Mutating a minibinder against the kinase RsbW

The target is the serine/threonine-protein kinase RsbW from Pseudonocardiaceae.

Target sequence: MTVSPSEPAMAEQTFVPAPIEVRVSANAAHLSVVRAVAADLAMREDFDLDSIADLKLAVDEACSTLIGIASPGAALSCRFSPTAGRVVVDVSVLAEEPHEPKRDTFGWRVLSTLADEVTASTTPSDNGKHLVRIELSKASGTVVGA

Starting binder sequence: MKVKYEDITLEDLRPFNKDDPELKPEDVDISEEEMQERILGSFEDDDGGFMAYGILTINGKEYLAIFRGRKVAEQ

Computed backbone of the complex, before any changes:
């Protein structure tokens, strides 16, 4: 029985483990660490190999997009939230410009193909900078179309 | 100085539009040089290989392509 019906059938309580947070300088050289965390959490959530690969590629694309717009010296903040057969990844940087990832870009299309859900936001920050966030989630792949 | 890849293979194709047909890698005729040129992002895998992705247009429809390969030893 590989049913994952509990898209919070237990709404009275939320059993959310503390997120795993990784903060690195916004530099592609550090993405191997971010990918390693993503892969480990997906394995712990019993993702199949294809779903693990998809998550790693999606994380790589999302982080690379943010690194490309990050202010010099900015940090890339990554939060991973494994939740009942799903991993949610929330990545963000401070950027000089409010360059929100747009749905008509190849990067956005890549993310949307690899992940189950993708959202992005840009919030003004102090000193004329902008907090740009990408949130994506991937299910373990054990429940398809159910 | 540049990292080179060899034995690049097309591992998977995913339609960007969910209504577009699934395609198998063996149904696509693409050279290793073209795959290399189409890589939009890549990272080294733990076992000395790499994974990469790019975009292919096949029969007028766009696909996310997933590639695998091996790094050439640094020289």
């Amino acid at each position: 029985m590989t049913v994952s019906p509990s898209e919070p059938a237990m709404a009275e309580q939320t059993f959310v483990p503390a997120p795993i947070e990784v903060r690195v300088s916004a530099n592609a050289a550090h993405l191997s660490v971010v990918r390693a965390v993503a892969a480990d959490l997906a394995m712990r959530e019993d993702f199949d190999l294809d779903s693990i690969a998809d998550l790693k590629l999606a994380v790589d694309e999302a982080c690379s997009t943010l690194i490309g717009i990050a202010s010099p010296g900015a940090a890339l903040s990554c939060r991973f939230s494994p939740t009942a057969g799903r991993v949610v990844v929330d990545v963000s940087v401070l950027a000089e410009e409010p360059h929100e990832p747009k749905r008509d870009t190849f990067g956005w299309r890549v993310l949307s193909t690899l992940a189950d859900e993708v959202t992005a936001s840009t919030t003004p920050s102090d000193n004329g900078k902008h907090l740009v966030r990408i949130e994506l989630s991937k299910a373990s792949g054990t429940v398809v179309g159910a | 100085m540049k990292v080179k890849y060899e034995d690049i293979t097309l591992e998977d194709l995913r339609p960007f539009n969910k209504d577009d047909p699934e395609l198998k890698p063996e149904d696509v005729d693409i050279s290793e040089e073209e795959m290399q040129e189409r890589i939009l992002g890549s990272f080294e895998d733990d076992d000395g290989g790499f994974m990469a992705y790019g975009i292919l247009t096949i029969n007028g429809k766009e696909y996310l392509a997933i590639f695998r390969g091996r790094k050439v030893a640094e020289q």

All structures and outcomes described here are computed predictions, and none has been measured in an experiment.

Design 1 carries D45A/L64Y. In the starting binder, D45 forms a salt bridge with target K56, and L64 rests against target V110, T113 and L114. The design ranks lower, so the starting binder remains the current lead. The variant cannot be placed reliably on the target. Losing a charge pair or crowding a hydrophobic contact could each be responsible.

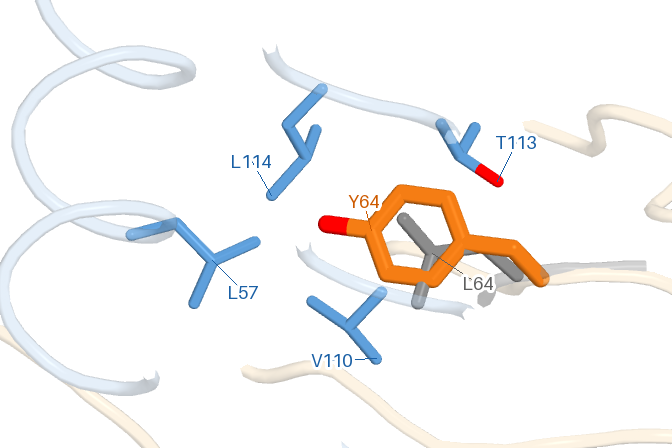
L64Y, with the old side chain in gray, the new one in orange, and target L57, V110, T113 and L114 in blue. Here and below, any dashes link polar atoms that lie close in one sampled model; the text goes by what most predictions agree on, which may be fewer bonds.

Design 2 is F16A/E44Q. The binder's loop residue F16 lies against target R109, V110 and T113, while its E44 grazes target R35. The modelled interaction gets weaker. The new contacts are uncertain, but alanine probably cannot cover the surface that the ring covers.

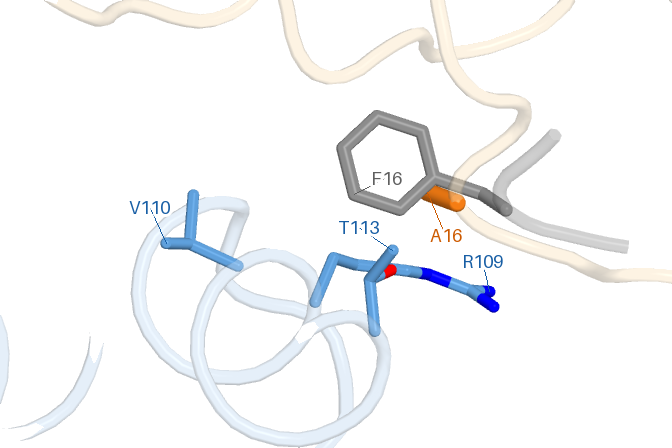
F16A beside target R109, V110 and T113.

Design 3 makes L40V/G41N on the binder's second strand, where neither residue touches the target consistently. It is predicted to bind better and becomes the current lead. Binder V40 and Y53 now meet target F106, N41 brushes target D60 and E61, and binder F16 leaves target T113. Fuller packing around F106 may explain the gain, though neither mutation is tested alone.

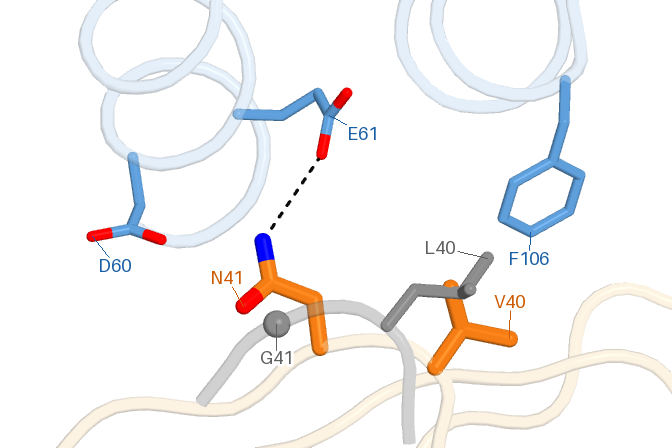
L40V/G41N with target D60, E61 and F106.

Design 4 tries A52F/L64I. Binder A52 has no lasting target contact, and L64 touches target T113 and L114. The result is inferior by the score, with no dependable binding geometry. Isoleucine branches closer to the backbone than leucine and may fit less well, or the added ring may disturb the binder.

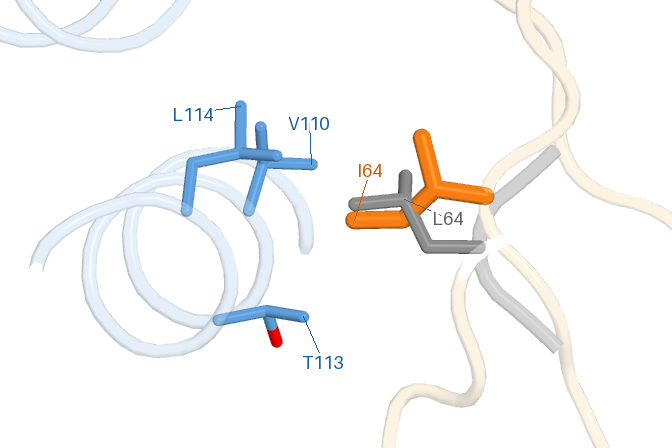
L64I near target V110, T113 and L114.

Design 5, F43V/I55A, shortens two side chains. Binder F43 lies across target R35, K56, L57 and D60, and I55 touches target F106. The ranking is about the same, and the mutations are not kept. V43 retains every partner except K56, and A55 still reaches F106, which may be why the lost bulk is tolerated.

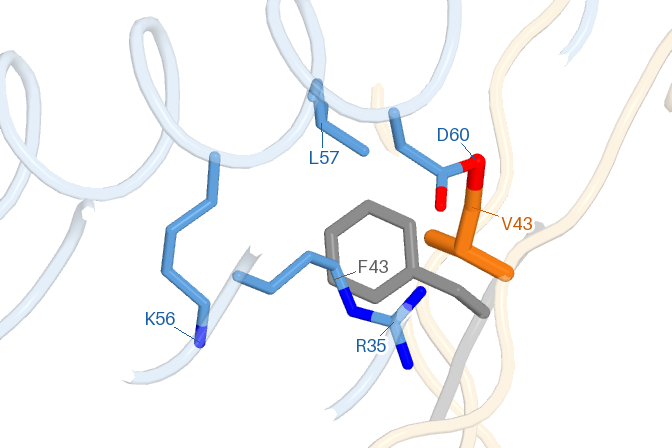
F43V among target R35, K56, L57 and D60.

Design 6 is Y53F. On the binder's third strand, Y53 hydrogen-bonds to target E61 and contacts target L57, F106 and V110. This design is predicted to bind worse. F53 keeps only L57 and V110, and binder V40 also loses F106. Since only a hydroxyl is removed, its bond to the carboxylate likely matters and may help position the neighboring packing.

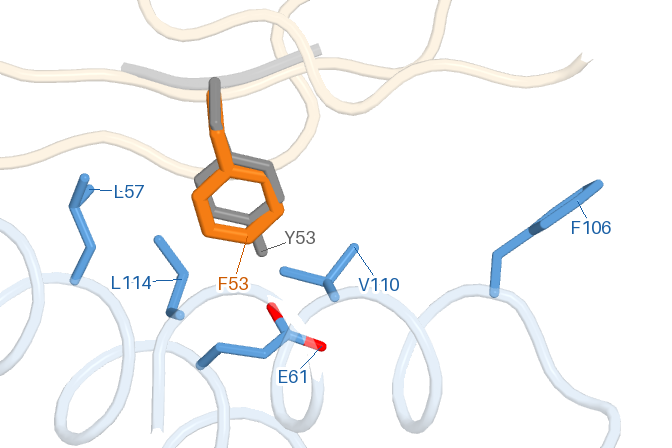
Y53F with target L57, E61, F106, V110 and L114.

Design 7 applies V40S to a binder residue that leans on target F106. The modelled interaction is essentially unchanged, and the current lead keeps valine. Serine still contacts F106, suggesting that this position does not require a hydrophobic side chain.

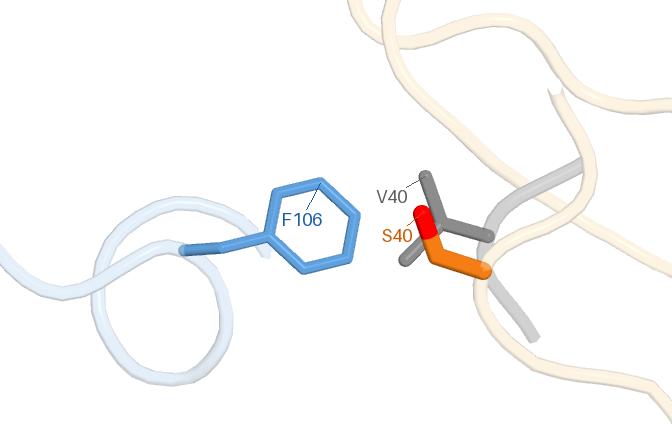
V40S next to target F106.

Design 8 combines F16I/E62K. Both binder residues engage target R109, F16 through packing and E62 through a salt bridge. The pair ranks lower, and its position on the target is unresolved. Lysine would put a positive charge near arginine, so repulsion is plausible, although losing the ring may also contribute.

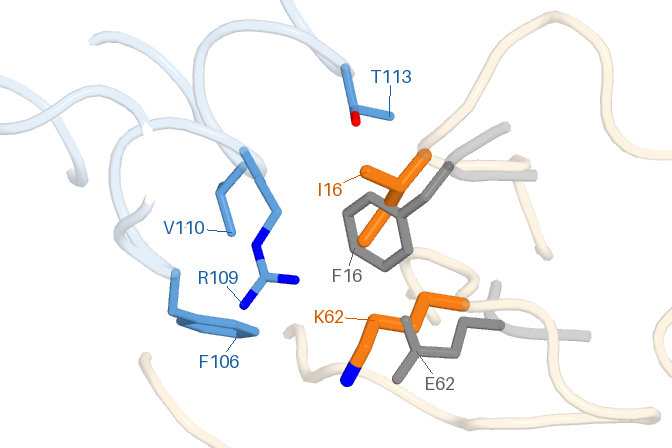
F16I/E62K with target F106, R109, V110 and T113.

Design 9 makes E44Q alone. In the current lead, E44 has a backbone hydrogen bond to target R35. The two designs rank about level, and the current lead stays. Q44 keeps the bond, as expected of a backbone contact, though binder R14 loses touch with target T113. This points to F16A as the likelier cause in design 2.

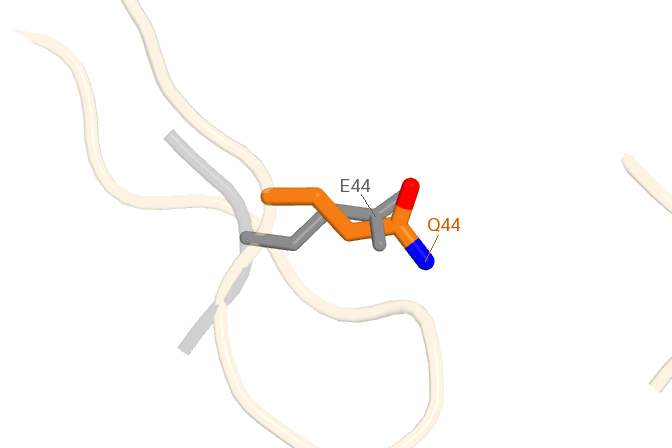
E44Q, with no target residue close enough to be drawn.

Design 10 is F16L/I66A. Binder F16 sits against target R109, and I66 against target L57. The modelled interaction gets much weaker, and no trustworthy arrangement of the complex emerges. Trimming both side chains probably removes hydrophobic coverage at two separate places.

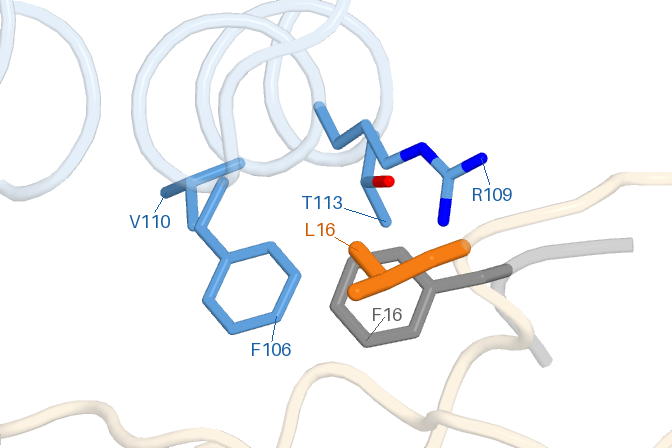
F16L beside target F106, R109, V110 and T113.

Design 11 introduces F43Y/A52L. Binder F43 contacts target R35, K56, L57 and D60, while A52 has no regular partner on the target. The design ranks far higher and becomes the current lead. Y43 keeps all of those contacts but K56, L52 gains no steady contact, and binder M51 eases off target L57. These contacts do not explain so large a gain. The hydroxyl may suit its charged surroundings, or leucine may stabilize the binder's fold.

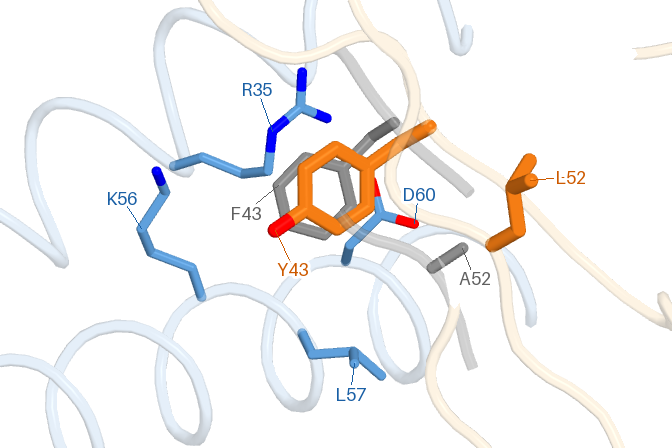
F43Y/A52L with target R35, K56, L57 and D60.

Design 12 carries R14E/L64P. Binder R14 forms a salt bridge with target D54 and touches target T113, while L64 nestles among target F106, V110, T113 and L114. It is predicted to bind far worse, and its contacts cannot be assigned. Glutamate likely repels D54, and proline, lacking a backbone NH, may disrupt the binder's fourth strand.

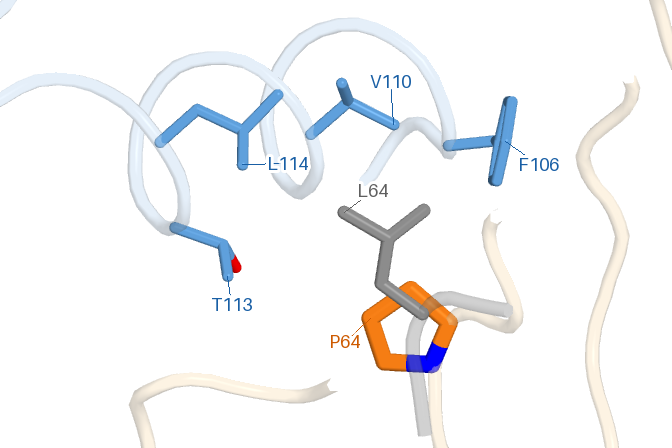
L64P laid onto the earlier design's pose, with target F106, V110, T113 and L114.

Design 13 is Y43F/E44S. Binder Y43 rests on target R35, L57 and D60, and E44 has its backbone bond to R35. The variant is far inferior by the score. F43 regains target K56 and binder M51 settles back on target L57, but S44 only skims R35. Because binder L52 is still present, the drop hints that tyrosine matters in design 11, though E44S and the lost bond may share the blame.

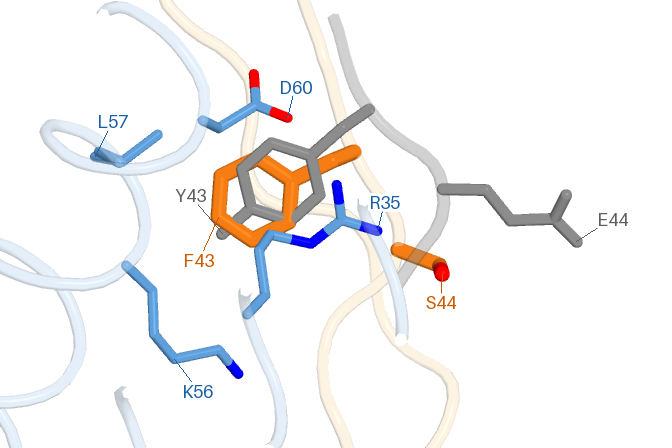
Y43F/E44S with target R35, K56, L57 and D60.

Design 14 tests F16Y/L64M. Binder F16 covers target F106 and R109, and L64 meets target F106, V110, T113 and L114. It ranks far lower, without a reliable placement. Both mutations are chemically mild, so at least one of these sites seems to demand a close fit.

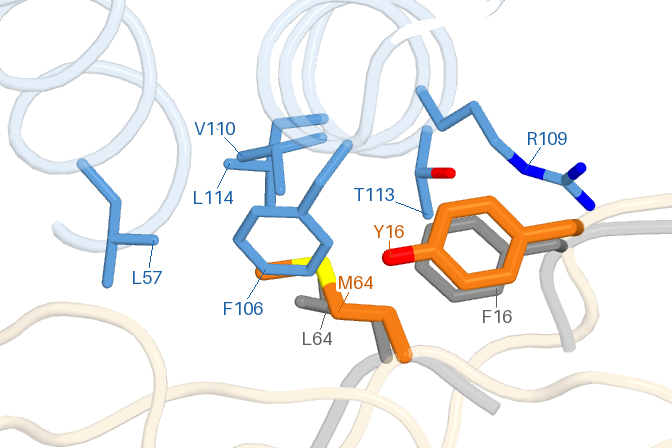
F16Y/L64M with target L57, F106, R109, V110, T113 and L114.

Design 15 makes M51V, where the binder's methionine only grazes target L57. The modelled interaction gets stronger, and this becomes the current lead. Valine touches L57 just as lightly, so the contacts offer no explanation. Its preference for strands may help steady the binder's sheet.

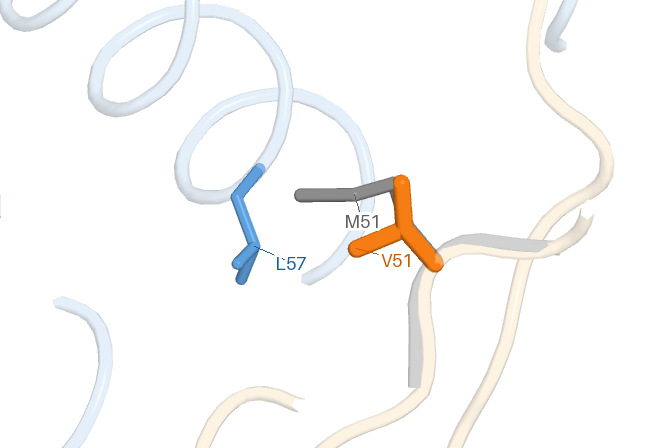
M51V near target L57.

Design 16 is P15S/F16Q. Binder P15 lightly touches target T113, and F16 lies against target F106 and R109. Predicted binding is much worse, and the bound geometry is uncertain. Polar glutamine is probably a poor substitute for a ring here, and removing proline may loosen the adjoining loop.

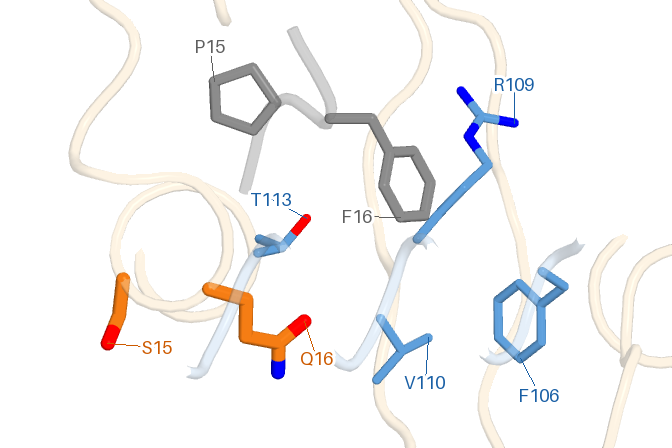
P15S/F16Q laid onto the earlier design's pose, with target F106, R109, V110 and T113.

Design 17 makes L64F, replacing the binder leucine that contacts target F106, V110, T113 and L114. It ranks far lower. F64 keeps V110 and L114 and reaches target L57, but loses F106 and T113, while binder Y53 gains a hydrogen bond to target D60. The larger ring likely shifts the packing at a cost that the new bond cannot repay.

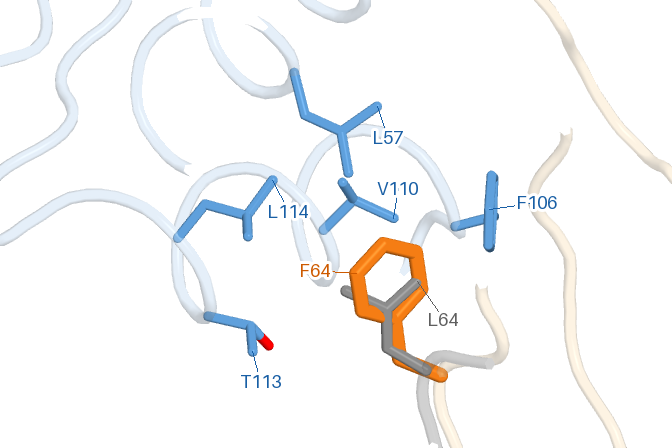
L64F among target L57, F106, V110, T113 and L114.

The best design overall is design 15, which carries L40V/G41N/F43Y/M51V/A52L. It ranks far higher than the starting binder, and its interface is predicted with confidence.

Final binder sequence: MKVKYEDITLEDLRPFNKDDPELKPEDVDISEEEMQERIVNSYEDDDGGFVLYGILTINGKEYLAIFRGRKVAEQ

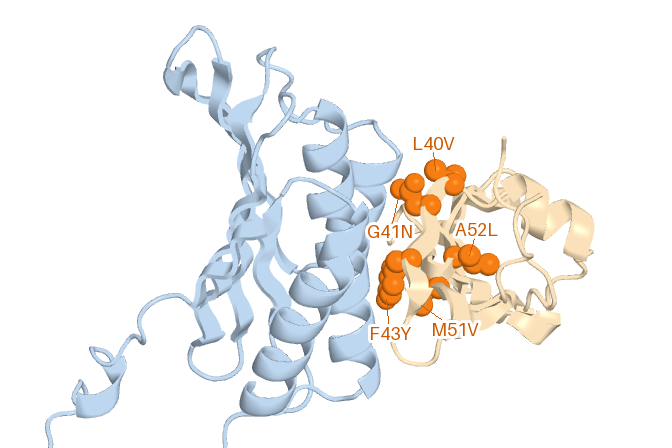
The whole final complex, with the target in pale blue, the binder in pale orange, and side chains that differ from the start as orange spheres.

The predictions favor a binder whose sheet covers the hydrophobic helical surface formed by target L57, F106, V110 and L114. The clearest preferences are tyrosine at binder position 53, which combines packing with a hydrogen bond to target E61, and leucine at 64. Phenylalanine at 16 also appears important, since every design replacing it ranks lower, though each carries a second mutation. Binder V40, I55 and I66 complete this surface, with smaller side chains tolerated at 40 and 55.

Around that surface, the favored design pairs binder R14 with target D54, binder D45 with target K56, and binder E62 with target R109, although none of these salt bridges is tested alone. Binder N41 hydrogen-bonds to target E61, and position 44 makes its backbone bond to target R35 as either glutamate or glutamine. The predictions also favor valine at binder position 51, and tyrosine at 43 together with leucine at 52. They argue against removing the hydroxyl at 53, enlarging or reshaping the leucine at 64, replacing the phenylalanine at 16, and breaking the charge pairs.